Side-chain swaps in a minibinder against the PH domain of phospholipase D zeta 2

A binder at this site has to cover exposed hydrophobic side chains on a set of β-strands while accommodating the charges and backbone groups around them. The target was the PH domain of Arabidopsis thaliana phospholipase D zeta 2, and the binder was a helical miniprotein of 87 residues.

Target sequence: SKMKEGYVTVKHLRDVPGSDGVRCCLPTHCLGFFGTSWTKVWAVLKPGFLALLEDPFSGKLLDIMVFDTLGLQGTKESSEQPRLAEQVKEHNPLRFGFKVTSGDRTVRLRTTSSRKVKEWVKAVDEAGC

Starting binder sequence: NSLIDFAKFLFKDLKAQVFELSYGKKSPKEAEEEYQKVKNGILSVIYDKNLSIDEKAEKVDKLLKPYLPESIRKSIKKLTKIFLKNQ

Here is the predicted structure of the unmutated complex.
Amino acid sequence: SKMKEGYVTVKHLRDVPGSDGVRCCLPTHCLGFFGTSWTKVWAVLKPGFLALLEDPFSGKLLDIMVFDTLGLQGTKESSEQPRLAEQVKEHNPLRFGFKVTSGDRTVRLRTTSSRKVKEWVKAVDEAGC
Amino acid sequence: NSLIDFAKFLFKDLKAQVFELSYGKKSPKEAEEEYQKVKNGILSVIYDKNLSIDEKAEKVDKLLKPYLPESIRKSIKKLTKIFLKNQ
């Protein structure tokens, strides 16, 4: 039961298998030339999680975010949950960003229009309910 | 069921990673055997009655460490605990 899928771009996705997430001693945004990258990925949103794949065909996961509602027998109603996604104001007006937050993780994403940002934000919030 | 869908994504990704790491080093048959060994190892851990939920989650993480990045393994660890609690 898919809820939404499509290409988005994502900031700073890739770890190395086996690593403990070694961080650059500079901030991870690294001064423009060497540490900031945005990667085109295939996003698949389903109830309870968001999967980011290298492409729609290979099946290679680049990241997966599990929302608090996936398989959990929580004691709180979903209306008490914080928003999982929100639009982000971009410095460049030709870029259309949003972020998705689950627990201690936040992922920055972009799509091709303001309308698509709103569609993704709404869909993510619904998947978290 | 979202837990089943999650597991499908995980095992599909694991297979792709095993084959990618084996490219140019092993035959497709050897890569398939390695994938099945890892998958069966994970299942063996899941059904081991002598392990606590936390021990199962850590052992699964160790089996996946050569193939999957930490961000995905954190989600898998959470999934493993959820799956086992719902048994």
């Amino acid at each position: 039961s898919k809820m939404k899928e499509g290409y988005v771009t994502v900031k700073h996705l890739r770890d190395v298998p086996g690593s403990d997430g070694v961080r650059c001693c500079l901030p991870t945004h690294c001064l423009g030339f060497f540490g900031t990258s945005w990667t085109k990925v295939w996003a698949v949103l389903k109830p309870g999680f968001l999967a980011l794949l290298e492409d729609p065909f290979s099946g290679k996961l680049l990241d997966i975010m599990v929302f608090d509602t996936l398989g959990l027998q929580g004691t709180k109603e979903s209306s008490e949950q914080p928003r999982l996604a929100e639009q982000v104001k971009e410095h460049n007006p030709l870029r259309f960003g949003f972020k998705v937050t689950s627990g201690d993780r936040t992922v920055r994403l972009r799509t091709t229009s303001s309308r698509k940002v709103k569609e993704w934000v709404k869909a993510v919030d619904e998947a978290g309910c | 069921n979202s837990l089943i869908d999650f597991a499908k994504f995980l095992f599909k990704d694991l297979k792709a990673q095993v084959f990618e790491l084996s490219y140019g080093k092993k035959s497709p048959k050897e890569a398939e055997e390695e994938y099945q060994k890892v998958k069966n190892g994970i299942l063996s851990v899941i059904y081991d009655k002598n392990l606590s939920i936390d021990e199962k989650a850590e052992k699964v993480d160790k089996l996946l460490k050569p193939y999957l990045p930490e961000s995905i393994r954190k989600s898998i660890k959470k999934l493993t605990k959820i799956f086992l609690k719902n048994q």

All structures and outcomes here were computed rather than measured, and real binding may differ.

Initially, the binder's helix 1 laid Phe6 and Phe9 across the target's hydrophobic patch around Phe49, while helix 4 ran along the target from Leu61 to Leu72. Each variant was made from the best design so far, called the working design, and compared with it.

1. E32D shortened a helix 2 glutamate that had no steady contact with the target. I'd call the swap neutral for predicted binding, and it was not kept. Asp32 had no partner either, which probably explains the indifference, although the binder's Asp5 gained a hydrogen bond to the backbone of target Ser1.

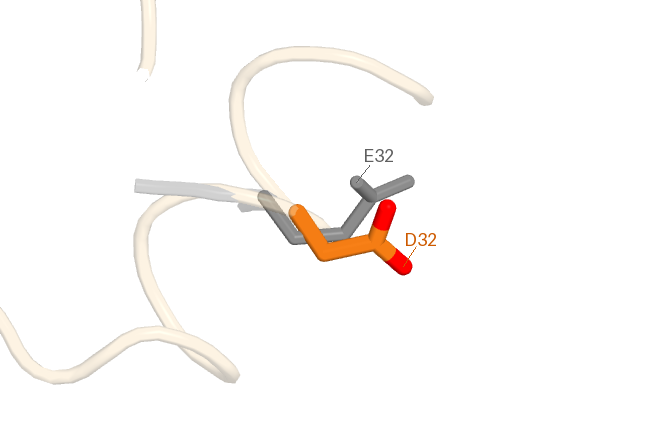
E32D is shown with the old side chain gray and the new one orange; target residues, blue in the close-ups, are too distant to appear here. Dashes in these pictures mark polar contacts in a single prediction; some don't hold up in repeat predictions, and the text doesn't count them.

2. E70K reversed the charge of a helix 4 residue that only grazed target Asp20. Predicted affinity stayed level, and the working design stood. Lys70 formed a salt bridge with that aspartate, but an ion pair at the rim may barely repay the cost of displacing water.

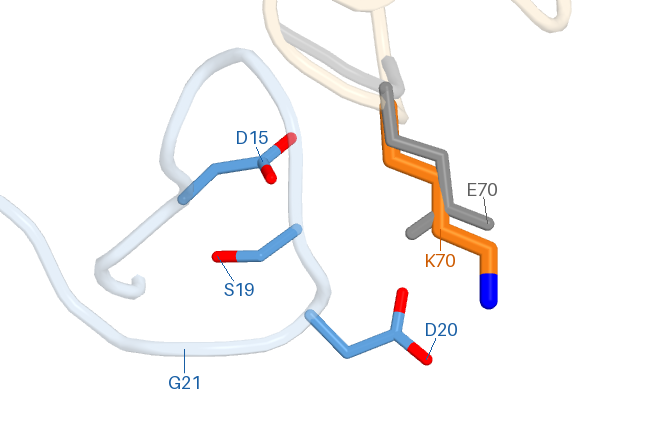
E70K is shown with target Asp15, Ser19, Asp20 and Gly21.

3. E20Q removed the charge from the binder's Glu20, which formed a salt bridge from helix 1 to target Lys60. The computed outcome was a decline in binding, so Glu20 stayed. The variant could not be placed reliably on the target, suggesting that this version of the interface depended on the ion pair.

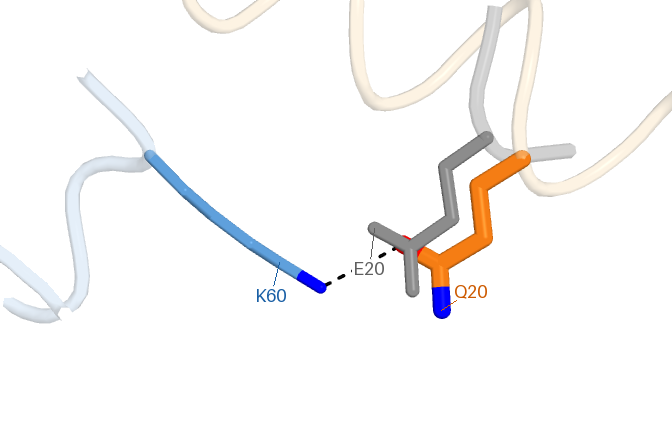
E20Q is shown with target Lys60.

4. The binder was altered by L3K, replacing a helix 1 leucine that rested against target Leu70 and Gly71. Its modelled grip remained much as it was, and the swap was set aside. Lys3 found no steady partner, and the binder shifted, bringing its Leu79 onto target Phe49 while its Phe6 left target Ile64. Gains and losses may have cancelled.

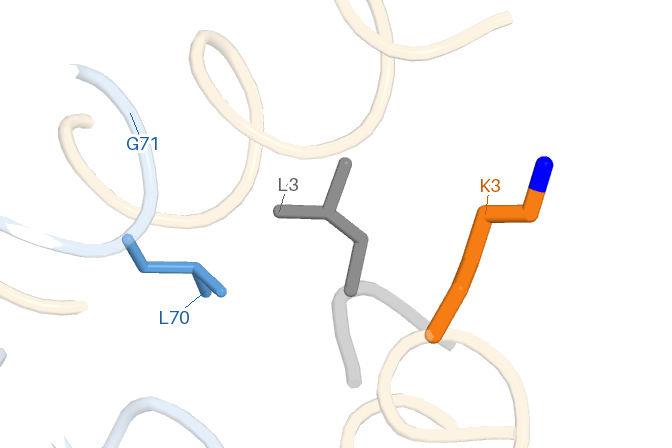
L3K is shown with target Leu70 and Gly71.

5. K78F replaced a helix 4 lysine that lay against target Val66 and formed a salt bridge with target Asp68. I'd call this a loser by a large margin in predicted binding, and Lys78 stayed. No dependable arrangement of the complex emerged. Lysine probably suited the spot because it offered both a hydrocarbon stem for the valine and a charged tip for the aspartate, which a bulky neutral ring could not do.

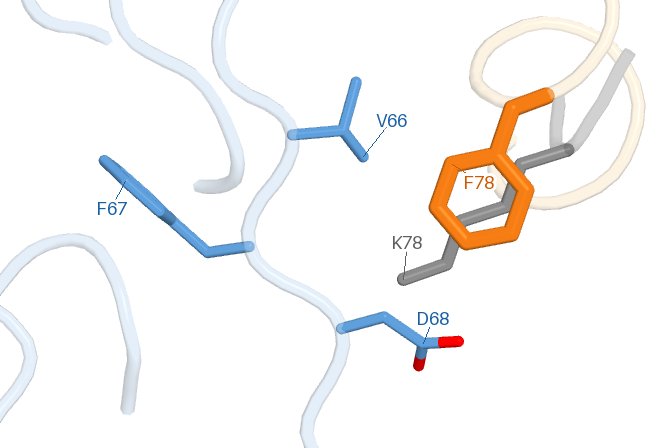
K78F is shown with target Val66, Phe67 and Asp68.

6. A16M lengthened a helix 1 alanine that had no steady target contact. Expected affinity was retained, and the working design kept alanine. Met16 reached target Ser58 and Lys60, but the binder's Leu3 left target Leu70 and its Asn86 lost a hydrogen bond to the backbone of target Gly71, perhaps offsetting the gain.

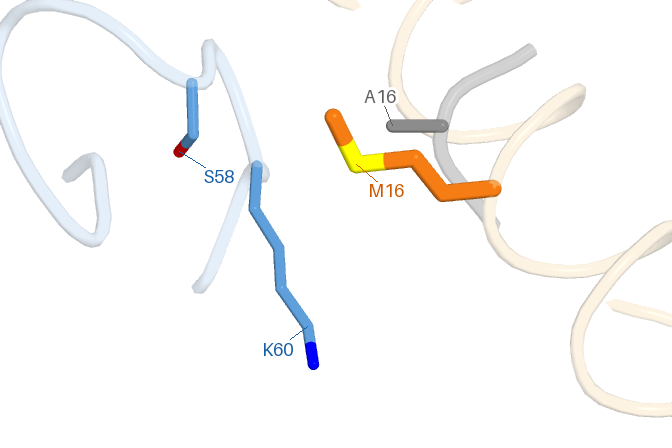
A16M is shown with target Ser58 and Lys60.

7. K12S trimmed a helix 1 lysine that leaned on target Gly59. The prediction showed no real change in binding, and the swap was dropped. Ser12 only brushed target Ser58 and Gly59, and the same Leu3 and Asn86 contacts disappeared. The long lysine apparently contributed little.

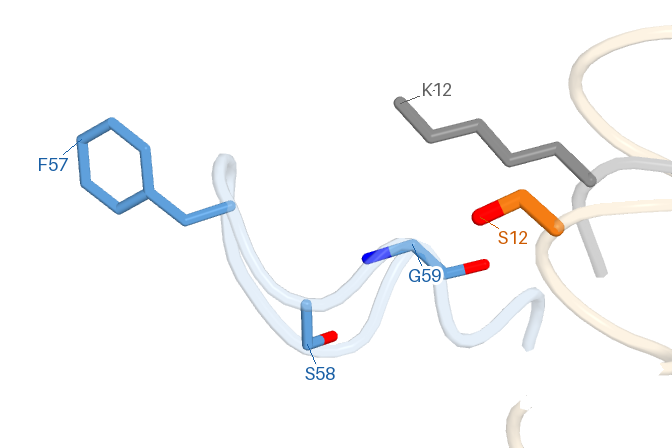
K12S is shown with target Phe57, Ser58 and Gly59.

8. S71K altered a helix 4 serine that skimmed target Leu62 and Asp63. The modelled grip stayed as it was, and so did the working design. Lys71 made a salt bridge with target Asp63 and a hydrogen bond to the backbone of target Leu13, but it also approached target Arg105. That repulsion, along with loss of the binder's Asn86 hydrogen bond, may have consumed the benefit.

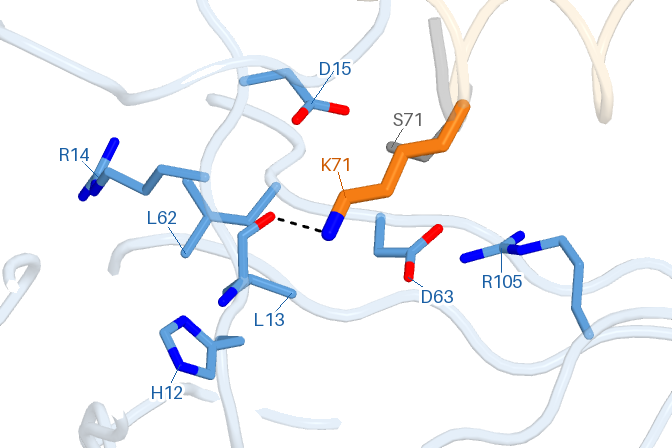
S71K is shown with nearby target residues, including Leu13, Leu62, Asp63 and Arg105.

9. E33Y put an aromatic ring in place of a helix 2 glutamate with no lasting target contact. I'd call it neutral for computed binding, and it was not carried forward. The binder's Ser2 settled against target Pro47, but Tyr33 itself engaged nothing on the target, presumably because it lay outside the interface.

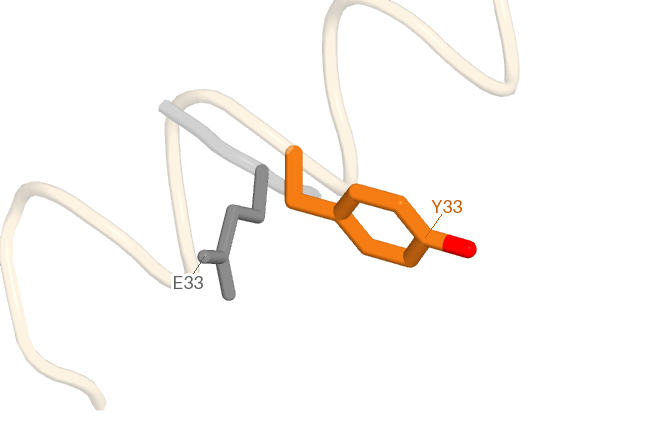
E33Y is shown, with no target residue near enough to draw.

10. K12T placed a short, branched side chain where the binder's lysine met target Gly59. Predicted affinity held steady, and Lys12 remained. Thr12 preserved the glycine contact, while the binder's Asn86 hydrogen bond was lost. Together with the serine variant, this suggested that position 12 needed neither length nor charge.

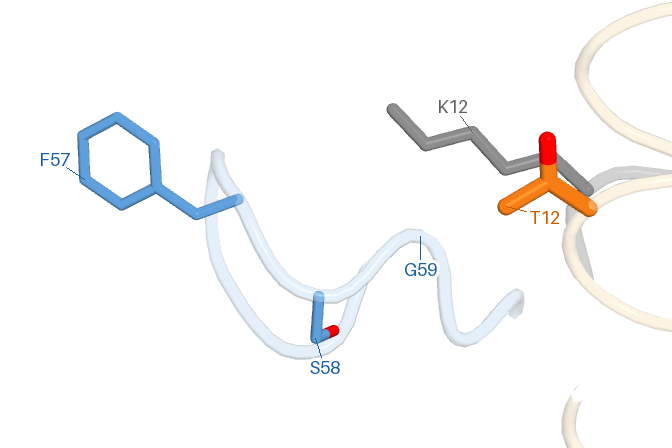
K12T is shown with target Phe57, Ser58 and Gly59.

11. F9W enlarged the helix 1 ring nestled among target Val44, Phe49, Leu53 and Leu61. The predicted result was weaker binding, so Phe9 stayed. The variant's position on the target was too uncertain to assign contacts. Tryptophan is also aromatic, but its larger indole probably did not fit the space that accommodated a phenyl ring.

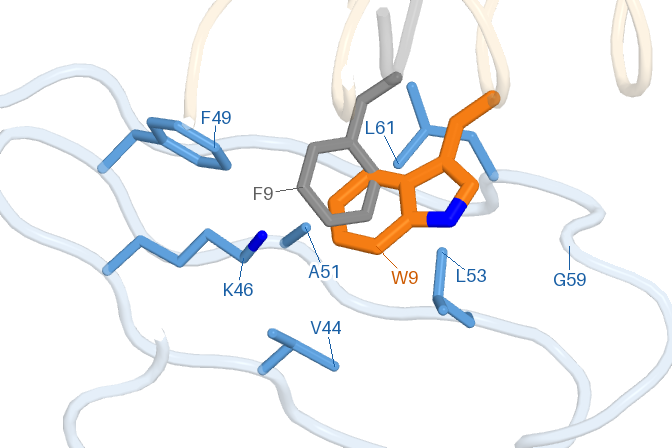
F9W is shown with surrounding target residues, including Val44, Phe49, Leu53 and Leu61.

12. S2N altered the start of helix 1, where serine made a hydrogen bond to the backbone of target Pro47. The modelled grip tightened, and this variant became the working design. Asn2 only grazed Pro47, but the binder shifted, bringing its Leu79 onto target Phe49 and Ile64 and its Phe83 onto Phe49. Its Leu3, Phe6 and Asn86 lost contact with target Leu70, Ile64 and Gly71, respectively. The benefit probably came from seating helix 4 on the hydrophobic patch, though the contacts did not explain why asparagine caused the shift.

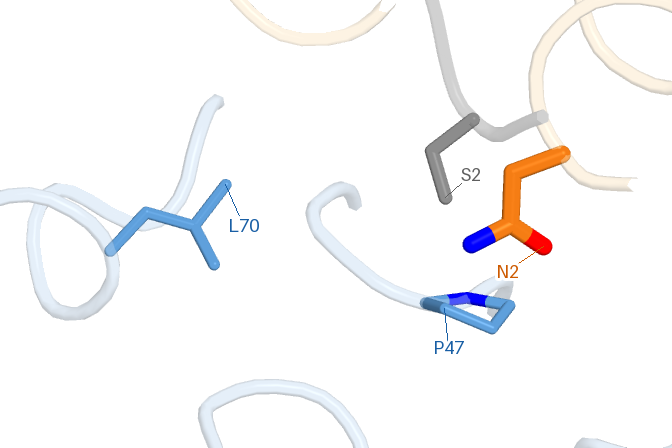
S2N is shown with target Pro47 and Leu70.

13. N2Q added a methylene to the binder's new asparagine, which lightly touched target Pro47. I'd call this neutral for predicted binding, and Asn2 stayed. Gln2 made similarly slight contact, and the binder's Asp5 gained a hydrogen bond to the backbone of target Ser1. Either amide seemed to serve.

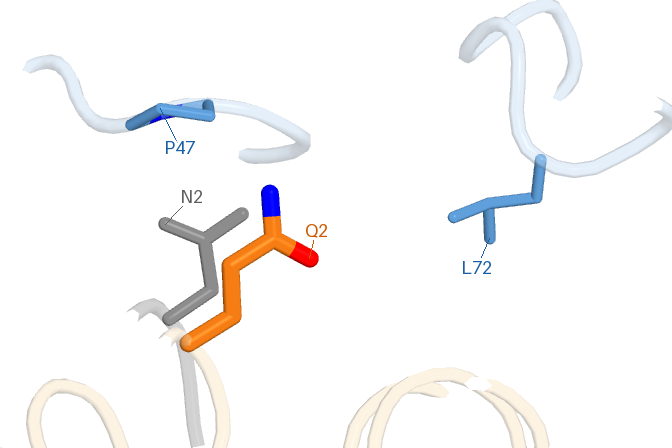
N2Q is shown with target Pro47 and Leu72.

14. D13M replaced a helix 1 aspartate that touched target Leu61 and made a hydrogen bond to its backbone. Predicted affinity improved, and the swap joined S2N in the working design. Met13 lay against target Leu53 and Gly59, while the binder's Ala16 reached Gly59 and its Asp5 bonded to the backbone of target Ser1. A flexible nonpolar chain probably suited this leucine-rich surface better than a carboxylate, which is costly to bury.

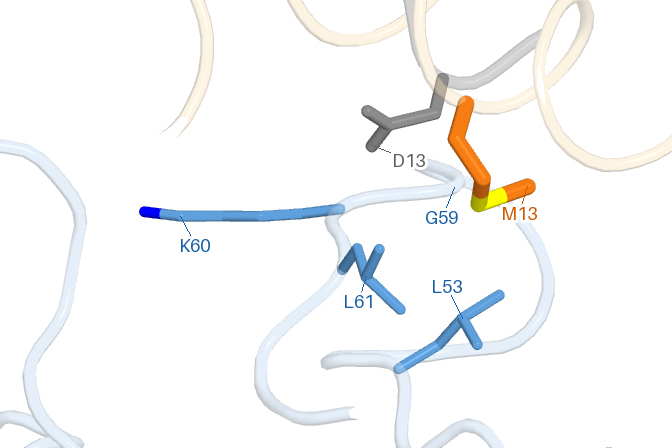
D13M is shown with target Leu53, Gly59, Lys60 and Leu61.

15. L68Y changed a leucine in the loop before helix 4 that had no steady target contact. The computed outcome was better binding, and the working design took on this swap too. Tyr68 reached target Leu61, so the longer aromatic side chain likely helped by covering more of the hydrophobic patch.

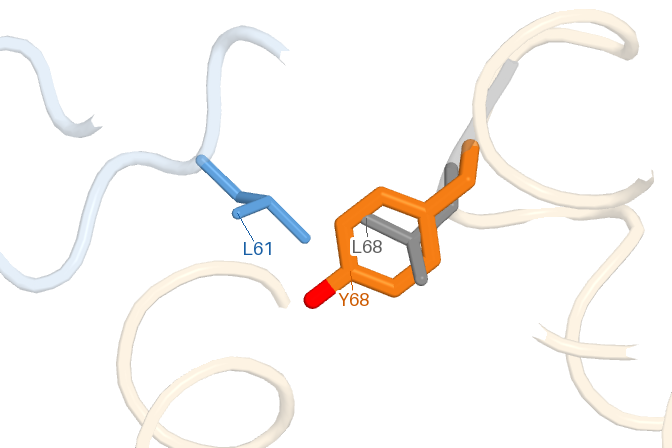
L68Y is shown with target Leu61.

16. The binder was altered by E20Y, replacing the glutamate still paired with target Lys60. Its predicted grip was essentially unchanged, and Glu20 was retained. Tyr20 made only glancing contact with the lysine, suggesting that the salt bridge was dispensable in this background.

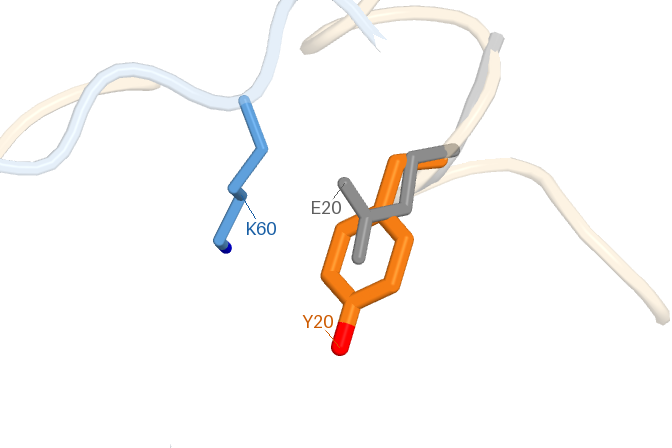
E20Y is shown with target Lys60.

17. E20Q again neutralized the partner of target Lys60, now in a binder carrying S2N/D13M/L68Y. Expected affinity was retained, and the working design stood. Gln20 merely brushed the lysine. Since the same swap had hurt the starting design, the added hydrophobic contacts may have made the interface less reliant on this ion pair.

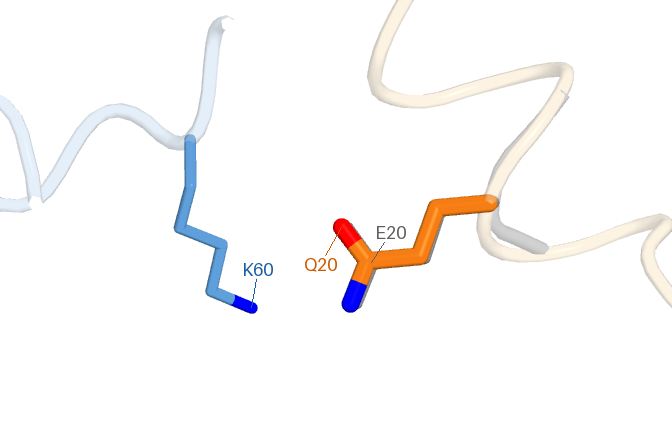
E20Q is shown beside target Lys60.

The best design overall was S2N/D13M/L68Y, which was predicted to bind far better than the start and had a confidently modelled interface.

Final binder sequence: NNLIDFAKFLFKMLKAQVFELSYGKKSPKEAEEEYQKVKNGILSVIYDKNLSIDEKAEKVDKLLKPYYPESIRKSIKKLTKIFLKNQ

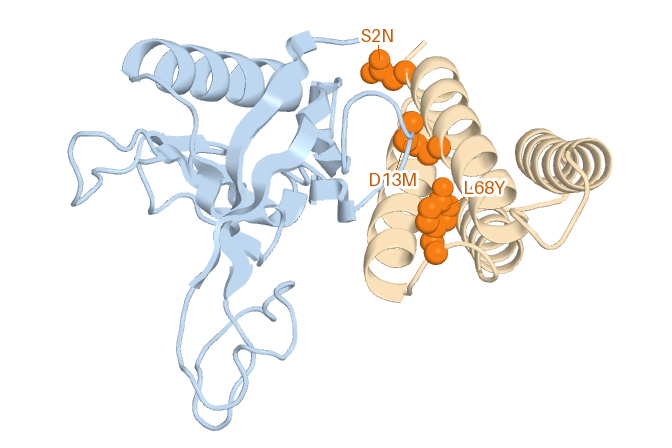
The final complex is shown with the target pale blue, the binder pale orange and the side chains changed by S2N/D13M/L68Y as orange spheres.

The predictions favored broad, well-fitted hydrophobic coverage of the target's strands. The binder's Phe6, Phe9, Leu79 and Phe83 gathered around target Phe49, its Met13 covered target Leu53, and its Tyr68 and Ile72 met target Leu61. Among the residues tried, the preferred ones were phenylalanine at binder position 9, a flexible nonpolar chain at 13, an aromatic ring at 68 and an amide at 2, the last probably acting through the seating of the helices.

Around that core, the predictions favored keeping the binder's Lys78 against target Val66 and Asp68. The binder's Ser75 bonded to the backbone of target Ile64 but was never varied, and its Glu20 mattered in the starting design yet was replaceable later. The swaps to avoid were tryptophan at 9 and phenylalanine at 78, while new salt bridges at the rim and changes on helix 2 brought no predicted gain.